User: The target is an ANTAR domain-containing protein from Alphaproteobacteria.

Target sequence: MHDRLTEARGVLADSTLHLESLVILAARVVVGQTDDARECGDALEVLRLLDRRPLHVIAAAAFPKGGAA

Starting antibody Fv, numbered sequentially along each chain (H: heavy, L: light): VH: QVQLLESGGKLVKPGGSLRLSCAASGFTFSDYYMIWIRQAPGKGLEWISYINRDGSRKIYADSLMGRFTISRDNAKNSLYLQMNSLRTEDTAVYYCARHRKPGLDPDDDKLGLDHWGQGTLVTVSS VL: DIVMTQSPLSLPVTPGEPASISCRSSQSLLFSGEYNLLEWYLQKPGQSPQLLIYLASNRASGVPDRFSGSGSGTDFTLKISRVEAEDAGVYYCMQDYKAPSTFGGGTKVEIK

In silico complex, binder last:
């Protein structure tokens, strides 16, 4: 069973085991697939810290349809 | 033009210390993760250390046994490797390389060590 | 650490003929059903390594289309459709899935 969201959550939970490039990819998956607003906000904060881009830029890229933060 | 230039490699006795530098130009250094890789004479590549953009996260290969410290000075566009308690098996050419990060656009998901320096030779011998 | 195993260790090739290099990882490198965190590098004689392929199958900028990467999970292949003299050197795969990243042992391609 492919569960991209569960896998991405796993990477973020053990982020010290991974290079930050994979942590960025995992945070993008969470932002794009979670229905949990708090989890989405936490993943956007990970992207802001690691990518150093404004959250509205990150959110627009992650939610091209129907969802801006 | 992206350039990375390592320096500081020389002959050092076992137990000694040495600091390598990597000077970066032609790109925004502070946007990139940086990595040291080494290659013993006639041998393959060994990934040895990684540093994120602001230096808050550093990773080392277990083979270093805590003897090396990676650092960066973004104001000087410079990456460093402090090597202590050197052993003969540390003899190698040391490369610095920049690591690309994923973009926001899925079609811009670029990874990999896209630019490498020319290398600097460290020889550890009595 | 993820162990990367390459084969063959040495590959003599006649110019104009295809070449195929294998890389196998001790753990899956597939993330999110989409990203294989594997790269290929070439080190030509006397030179620094250069990136050929990232994410298992994407050619880096300036890499000729005779190079192609394929595979997923634990088994990866680099193919050169028609080898040229300038392709001689040692090829390395590298995984970026888990820290520390690890290289394969290398495959030496020689032009005969």
């Amino acid at each position: 069973m492919h569960d991209r969201l569960t896998e991405a959550r796993g990477v973020l939970a053990d982020s010290t085991l991974h290079l930050e490039s994979l942590v960025i990819l995992a945070a993008r998956v969470v932002v794009g697939q979670t229905d949990d607003a708090r989890e989405c906000g936490d993943a956007l904060e990970v992207l802001r810290l690691l990518d150093r881009r404004p959250l509205h830029v990150i959110a627009a890229a992650a939610f091209p349809k129907g969802g801006a933060a | 033009q992206v350039q990375l230039l390592e320096s500081g490699g020389k002959l050092v006795k076992p137990g000694g210390s040495l600091r390598l530098s990597c000077a970066a130009s032609g790109f925004t250094f502070s946007d990139y993760y940086m990595i040291w890789i080494r290659q013993a004479p006639g041998k393959g590549l060994e990934w040895i250390s990684y540093i994120n953009r602001d230096g808050s996260r550093k990773i080392y290969a277990d083979s270093l046994m805590g003897r090396f410290t990676i650092s960066r000075d973004n104001a000087k566009n410079s990456l460093y490797l402090q090597m202590n308690s050197l052993r003969t098996e540390d003899t190698a050419v040391y490369y610095c390389a920049r690591h690309r990060k994923p973009g926001l656009d899925p079609d811009d998901d670029k990874l990999g060590l896209d630019h490498w320096g020319q290398g600097t030779l460290v020889t550890v011998s009595s | 650490d993820i162990v990367m195993t390459q084969s063959p260790l040495s590959l003599p090739v006649t110019p104009g003929e295809p070449a195929s290099i294998s890389c196998r990882s001790s753990q899956s490198l597939l993330f999110s059903g989409e990203y294989n965190l594997l790269e290929w590098y070439l080190q030509k004689p006397g030179q620094s390594p250069q990136l050929l392929i990232y994410l298992a199958s994407n050619r880096a900028s300036g890499v000729p289309d005779r190079f192609s990467g394929s595979g997923s999970g634990t088994d990866f292949t680099l193919k050169i459709s028609r080898v040229e003299a300038e392709d001689a050197g040692v090829y390395y795969c590298m995984q970026d899935y888990k820290a520390p990243s690890t290289f394969g042992g290398g495959t030496k391609v020689e032009i005969k």

All structures and binding effects here are computed, not measured, and may be mistaken.

What do L:Tyr35Thr and L:Ala99Tyr do together?

Reply: They are predicted to destabilize the complex. Originally, L:Tyr35 rests against target Leu25, and L:Ala99 makes a backbone hydrogen bond with target Leu17. The mutant yields no reliable binding pose, so its contacts cannot say which substitution is responsible. The starting design remains the running best.

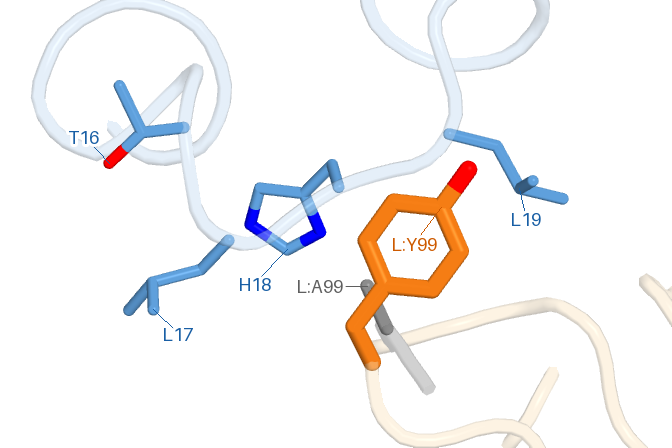
L:Ala99Tyr beside target Thr16, Leu17, His18 and Leu19, with the old side chain gray, the new one orange and target residues blue. Only one of the repeated predictions is pictured each time, with dashes for its possible hydrogen bonds; a bond that most other predictions lack is treated as absent in the text.

User: What about L:Asp96Ile?

Reply: This substitution is predicted to stabilize the complex and joins the running best. Both side chains only graze target Leu19, so the contacts explain little. Removing a charge beside a hydrophobic residue may help, since aspartate is costly to shield from water.

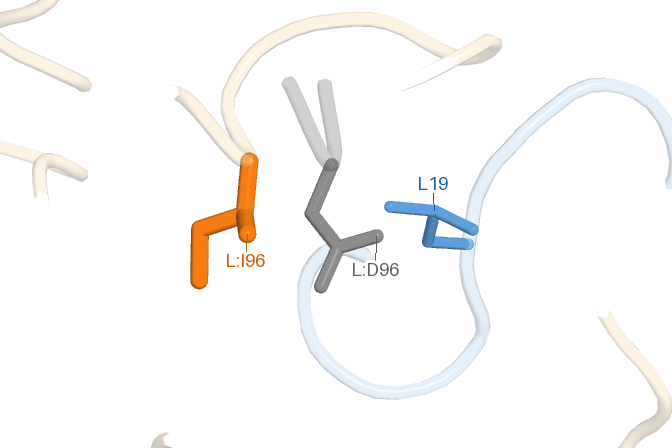
L:Asp96Ile near target Leu19.

User: Next, H:Lys101Gly with L:Ser32Thr?

Reply: The pair is predicted to stabilize the complex, and both are kept. Position H:101 gives up a salt bridge to target Asp51 and contact with Ile24, but H:Gly103 gains a backbone hydrogen bond with target Arg52, and H:Asp108 pairs with target Arg28. Glycine may let this CDR-H3 loop settle differently. L:Thr32, like the serine, touches target Arg4, Glu7 and Val29. Neither substitution can be credited alone.

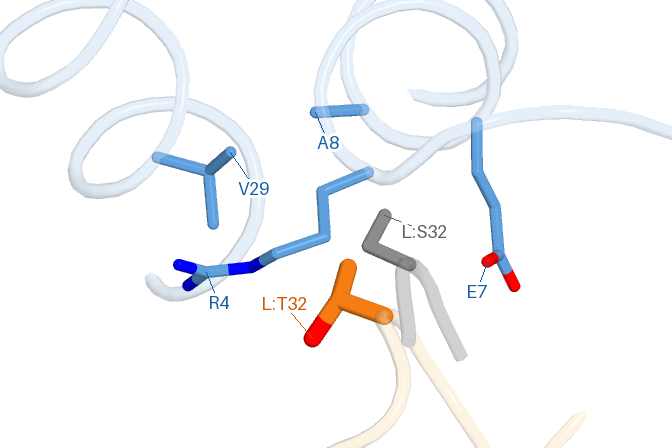
L:Ser32Thr with target Arg4, Glu7, Ala8 and Val29.

User: And L:Tyr35Phe?

Reply: Predicted stability is essentially unchanged, so tyrosine stays. Either ring lies against target Leu25, suggesting that the hydroxyl adds little.

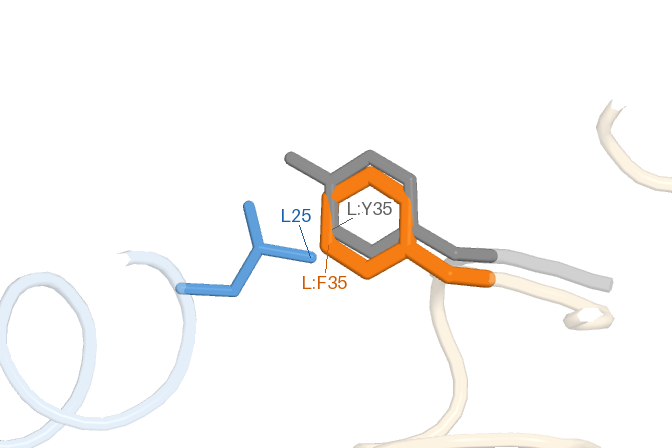
L:Tyr35Phe beside target Leu25.

User: How does H:Ser30Val with H:Leu104Met fare?

Reply: It is predicted neither to stabilize nor to destabilize the complex appreciably, and is not kept. Position H:30 loses its backbone hydrogen bond to target Arg52, while H:104 trades a faint contact with target Arg53 for one with Arg52. H:Asp109 takes over from H:Asp108 in pairing with target Arg28, perhaps compensating for that loss.

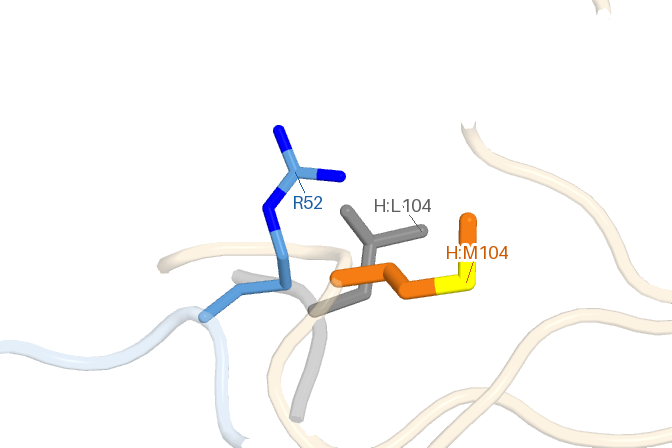
H:Leu104Met near target Arg52.

User: What happens with H:Ser30Ala and L:Phe31Ala?

Reply: The prediction is that they destabilize the complex, so both are dropped. The L:Phe31 ring nestles among target Glu7, Val11, Leu22, Leu25 and Ala26, whereas alanine only brushes Glu7 and Leu22. H:30 again loses its bond to target Arg52, but the previous mutant tolerated that, making the uncovered hydrophobic patch the likelier cause.

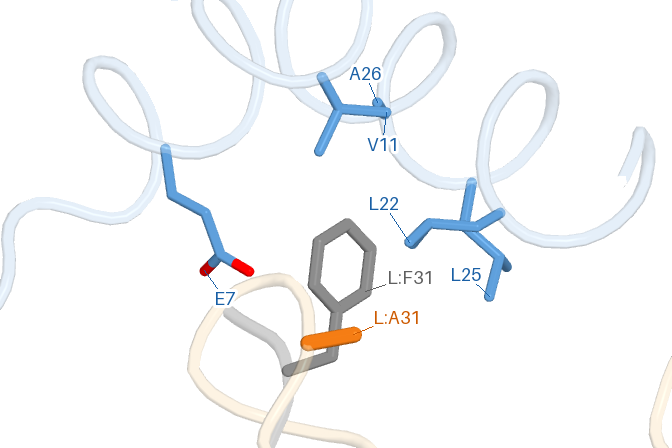
L:Phe31Ala with target Glu7, Val11, Leu22, Leu25 and Ala26.

User: And H:Ile59Leu with L:Ala99Asp?

Reply: These are predicted to destabilize the complex greatly, leaving the running best in place. Leucine at H:59 preserves contact with target Leu19. Aspartate at L:99 loses alanine's contact with that residue and just reaches target Leu17. A charge among these leucines is plausibly unfavorable, though the H:59 substitution may contribute.

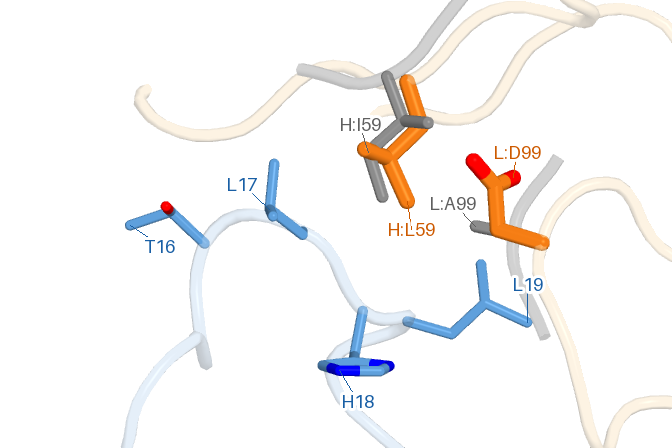
H:Ile59Leu and L:Ala99Asp with target Thr16, Leu17, His18 and Leu19.

User: What about H:Pro102Gln plus L:Ala99Leu?

Reply: This mutant is predicted to destabilize the complex and is set aside. H:Pro102 fits against target Ser21, Ile24 and Leu25; glutamine leaves that surface for target Arg53, and the salt bridge from H:Asp108 to target Arg28 disappears. L:Leu99 actually broadens its contact, spanning target Leu17, His18 and Leu19, which casts more suspicion on the loss of proline.

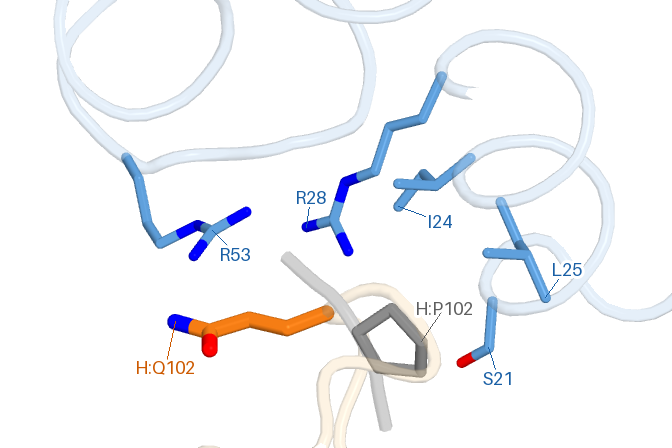
H:Pro102Gln with target Ser21, Ile24, Leu25, Arg28 and Arg53.

User: How about H:Asp108Pro and L:Phe31Ile?

Reply: They are predicted to destabilize the complex severely, and neither is retained. No trustworthy pose emerges. Proline cannot form aspartate's salt bridges to target Arg28 and Arg53, and branched isoleucine may cover the patch around target Leu22 less well than a flat ring. Either could be responsible.

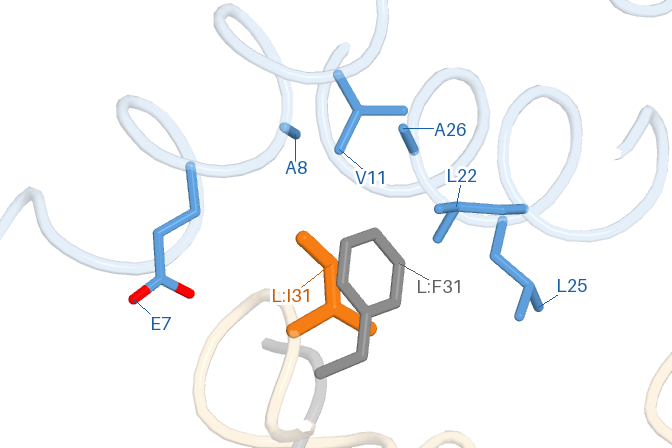
L:Phe31Ile with target Glu7, Ala8, Val11, Leu22, Leu25 and Ala26.

User: What do H:Ile59Lys and L:Tyr97Asn do?

Reply: The pair is predicted to destabilize the complex sharply and is discarded. In the running best, H:Ile59 touches target Leu19 and L:Tyr97 hydrogen-bonds to target Glu7. The mutant's placement is too uncertain to read, but lysine could put a charge against the leucine, and asparagine may be too short to reach the glutamate.

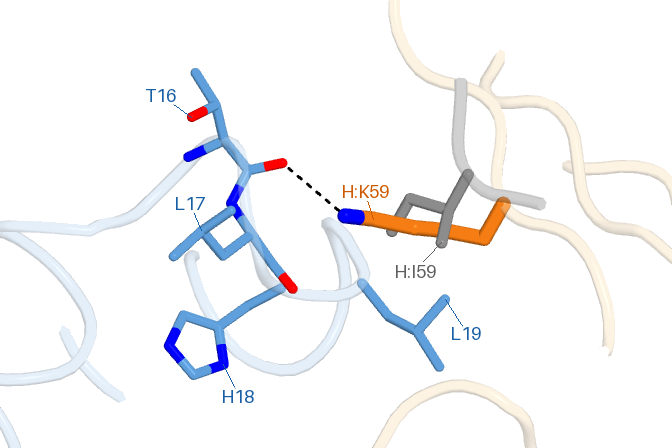
H:Ile59Lys near target Thr16, Leu17, His18 and Leu19.

User: And H:Leu104Thr with H:Asp105Phe?

Reply: Together they are predicted to stabilize the complex, giving a new running best. The old residues skim target Arg53, with H:Asp105 also near Pro54, and neither replacement holds a lasting contact. Any benefit therefore seems indirect, perhaps through loop shape. H:Pro102 and L:Tyr97 gain backbone hydrogen bonds to target Ser21 and His18, respectively, and L:Phe31 reaches target Ala8.

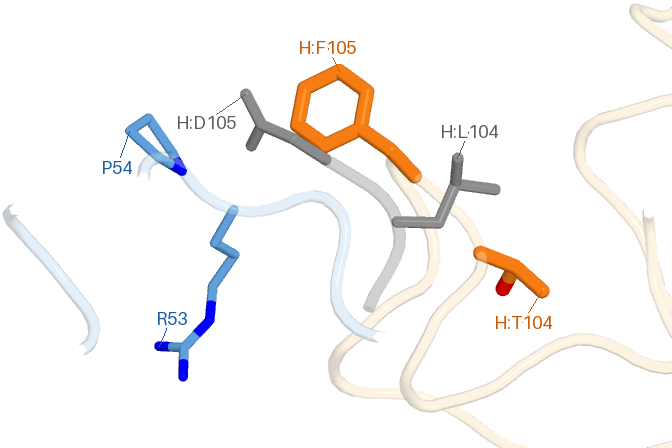
H:Asp105Phe and H:Leu104Thr near target Arg53 and Pro54.

User: What about H:Pro102Glu with L:Thr32Ser?

Reply: This combination is predicted to destabilize the complex strongly, so it is not adopted. Glutamate loses proline's snug fit and backbone bond to target Ser21, only grazing Ile24 and the like-charged Asp51. H:Asp108 also lets go of target Arg28. L:Ser32 still hydrogen-bonds to target Arg4 and Glu7, so replacing proline probably does most of the damage.

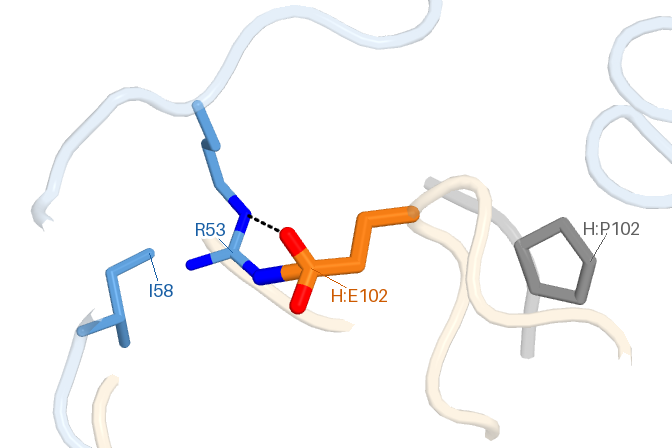
H:Pro102Glu with target Arg53 and Ile58, the old binder overlaid on the new pose.

User: How do H:Tyr33Thr and H:Arg57Leu fare?

Reply: They are predicted to destabilize the complex, and the running best stands. H:Arg57 hydrogen-bonds to the backbone of target Ser15 and His18; leucine has no side-chain donor and instead leans on target Thr16. H:Thr33 still touches target Glu20, but the pose shifts and H:Asn52 loses its bond to that glutamate. The arginine may anchor the binder, though its role is not isolated.

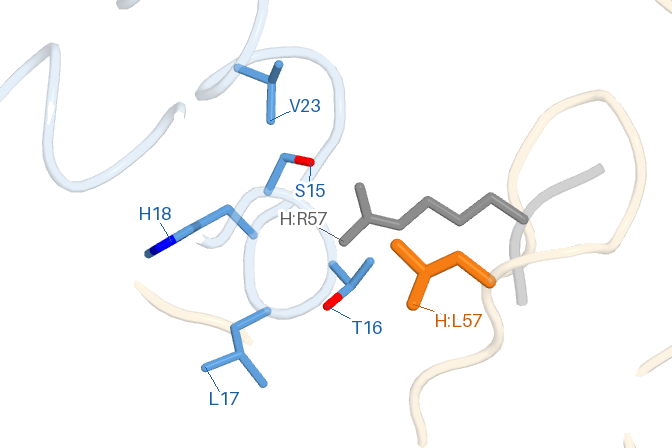
H:Arg57Leu with target Ser15, Thr16, Leu17, His18 and Val23.

User: And H:Leu111Phe?

Reply: Little change in stability is predicted, and leucine stays. It makes slight contact with target Ser21, and phenylalanine adds only a glancing touch on Leu25, apparently too peripheral to matter.

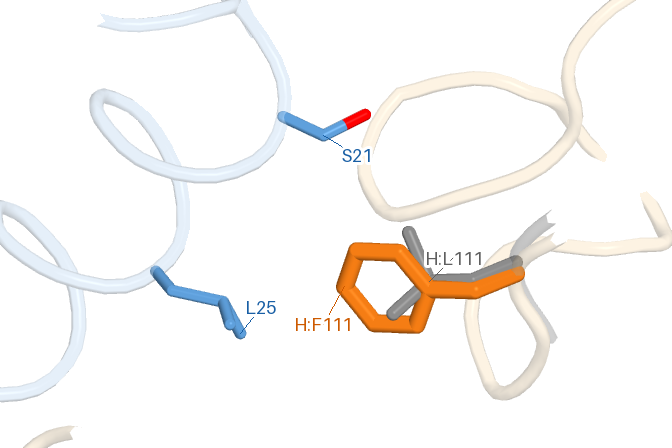
H:Leu111Phe near target Ser21 and Leu25.

User: What happens with H:Ser30Ala and H:Asp108Ile?

Reply: The mutant is predicted to destabilize the complex substantially and is not carried forward. H:30 has no persistent target contact before or after, which points toward H:108. Isoleucine lies against target Leu25 and Arg28 but cannot replace the salt bridge to Arg28. H:Pro102 also loses its bond to target Ser21.

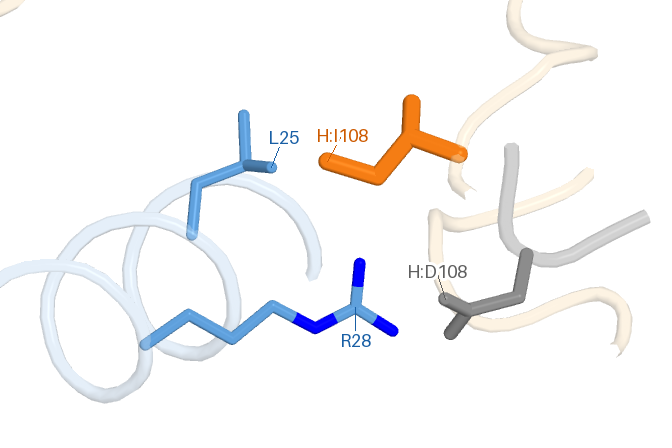
H:Asp108Ile with target Leu25 and Arg28, the old binder overlaid on the new pose.

User: What about H:Gly101Leu with L:Tyr97Asn?

Reply: These are predicted to destabilize the complex, so neither is kept. Where glycine only brushes target Ser21, leucine contacts Glu20, Ser21 and Ile24, but the bonds from H:Pro102 to target Ser21 and H:Asp108 to target Arg28 vanish. Bulk may displace the loop. L:Asn97 also loses tyrosine's hydrogen bonds to target Glu7 and His18, so both substitutions could contribute.

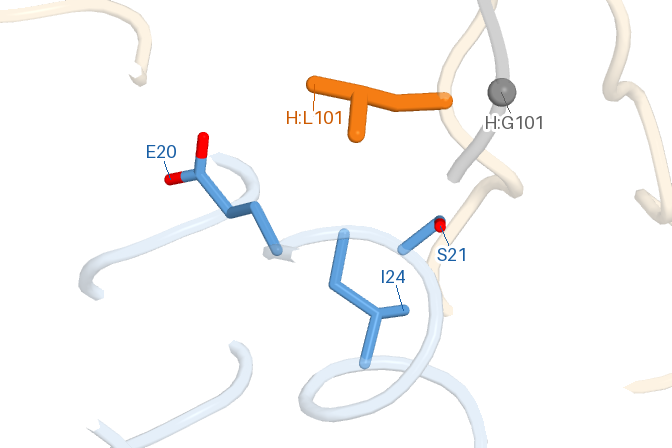
H:Gly101Leu with target Glu20, Ser21 and Ile24.

User: Which design is best overall, and what does this target want from a binder?

Reply: The best carries H:Lys101Gly, H:Leu104Thr, H:Asp105Phe, L:Ser32Thr and L:Asp96Ile. Together they are predicted to stabilize the complex greatly relative to the start, with moderate confidence in the modelled interface.

Final sequence: VH: QVQLLESGGKLVKPGGSLRLSCAASGFTFSDYYMIWIRQAPGKGLEWISYINRDGSRKIYADSLMGRFTISRDNAKNSLYLQMNSLRTEDTAVYYCARHRGPGTFPDDDKLGLDHWGQGTLVTVSS VL: DIVMTQSPLSLPVTPGEPASISCRSSQSLLFTGEYNLLEWYLQKPGQSPQLLIYLASNRASGVPDRFSGSGSGTDFTLKISRVEAEDAGVYYCMQIYKAPSTFGGGTKVEIK

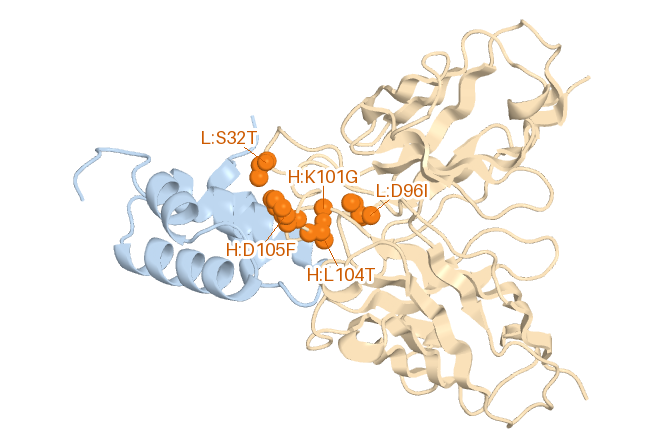
The whole final complex, with the target pale blue, the binder pale orange and side chains that differ from the start as orange spheres.

The predictions favor nonpolar cover for the target's hydrophobic surface: phenylalanine at L:31 over Val11, Leu22, Leu25 and Ala26, either tyrosine or phenylalanine at L:35 against Leu25, proline at H:102 against Ser21, Ile24 and Leu25, and isoleucine rather than aspartate at L:96 beside Leu19.

Around that core, they favor polar partners: H:Asp108 for target Arg28, H:Arg57 for the backbone at target Ser15 and His18, and L:Tyr97 for target Glu7 and His18. The final model also pairs target Glu20 with H:Asn52 and H:Arg53, target Arg4 with L:Glu34, and target Arg52 with H:Asp31, though these binder positions are untested.

They favor keeping H:101 and L:99 small, and avoiding charges near target Leu19, a smaller side chain at L:31, polar replacements for H:Pro102 and nonpolar ones for H:Asp108. Most of these preferences are inferred from paired substitutions, so individual contributions remain uncertain.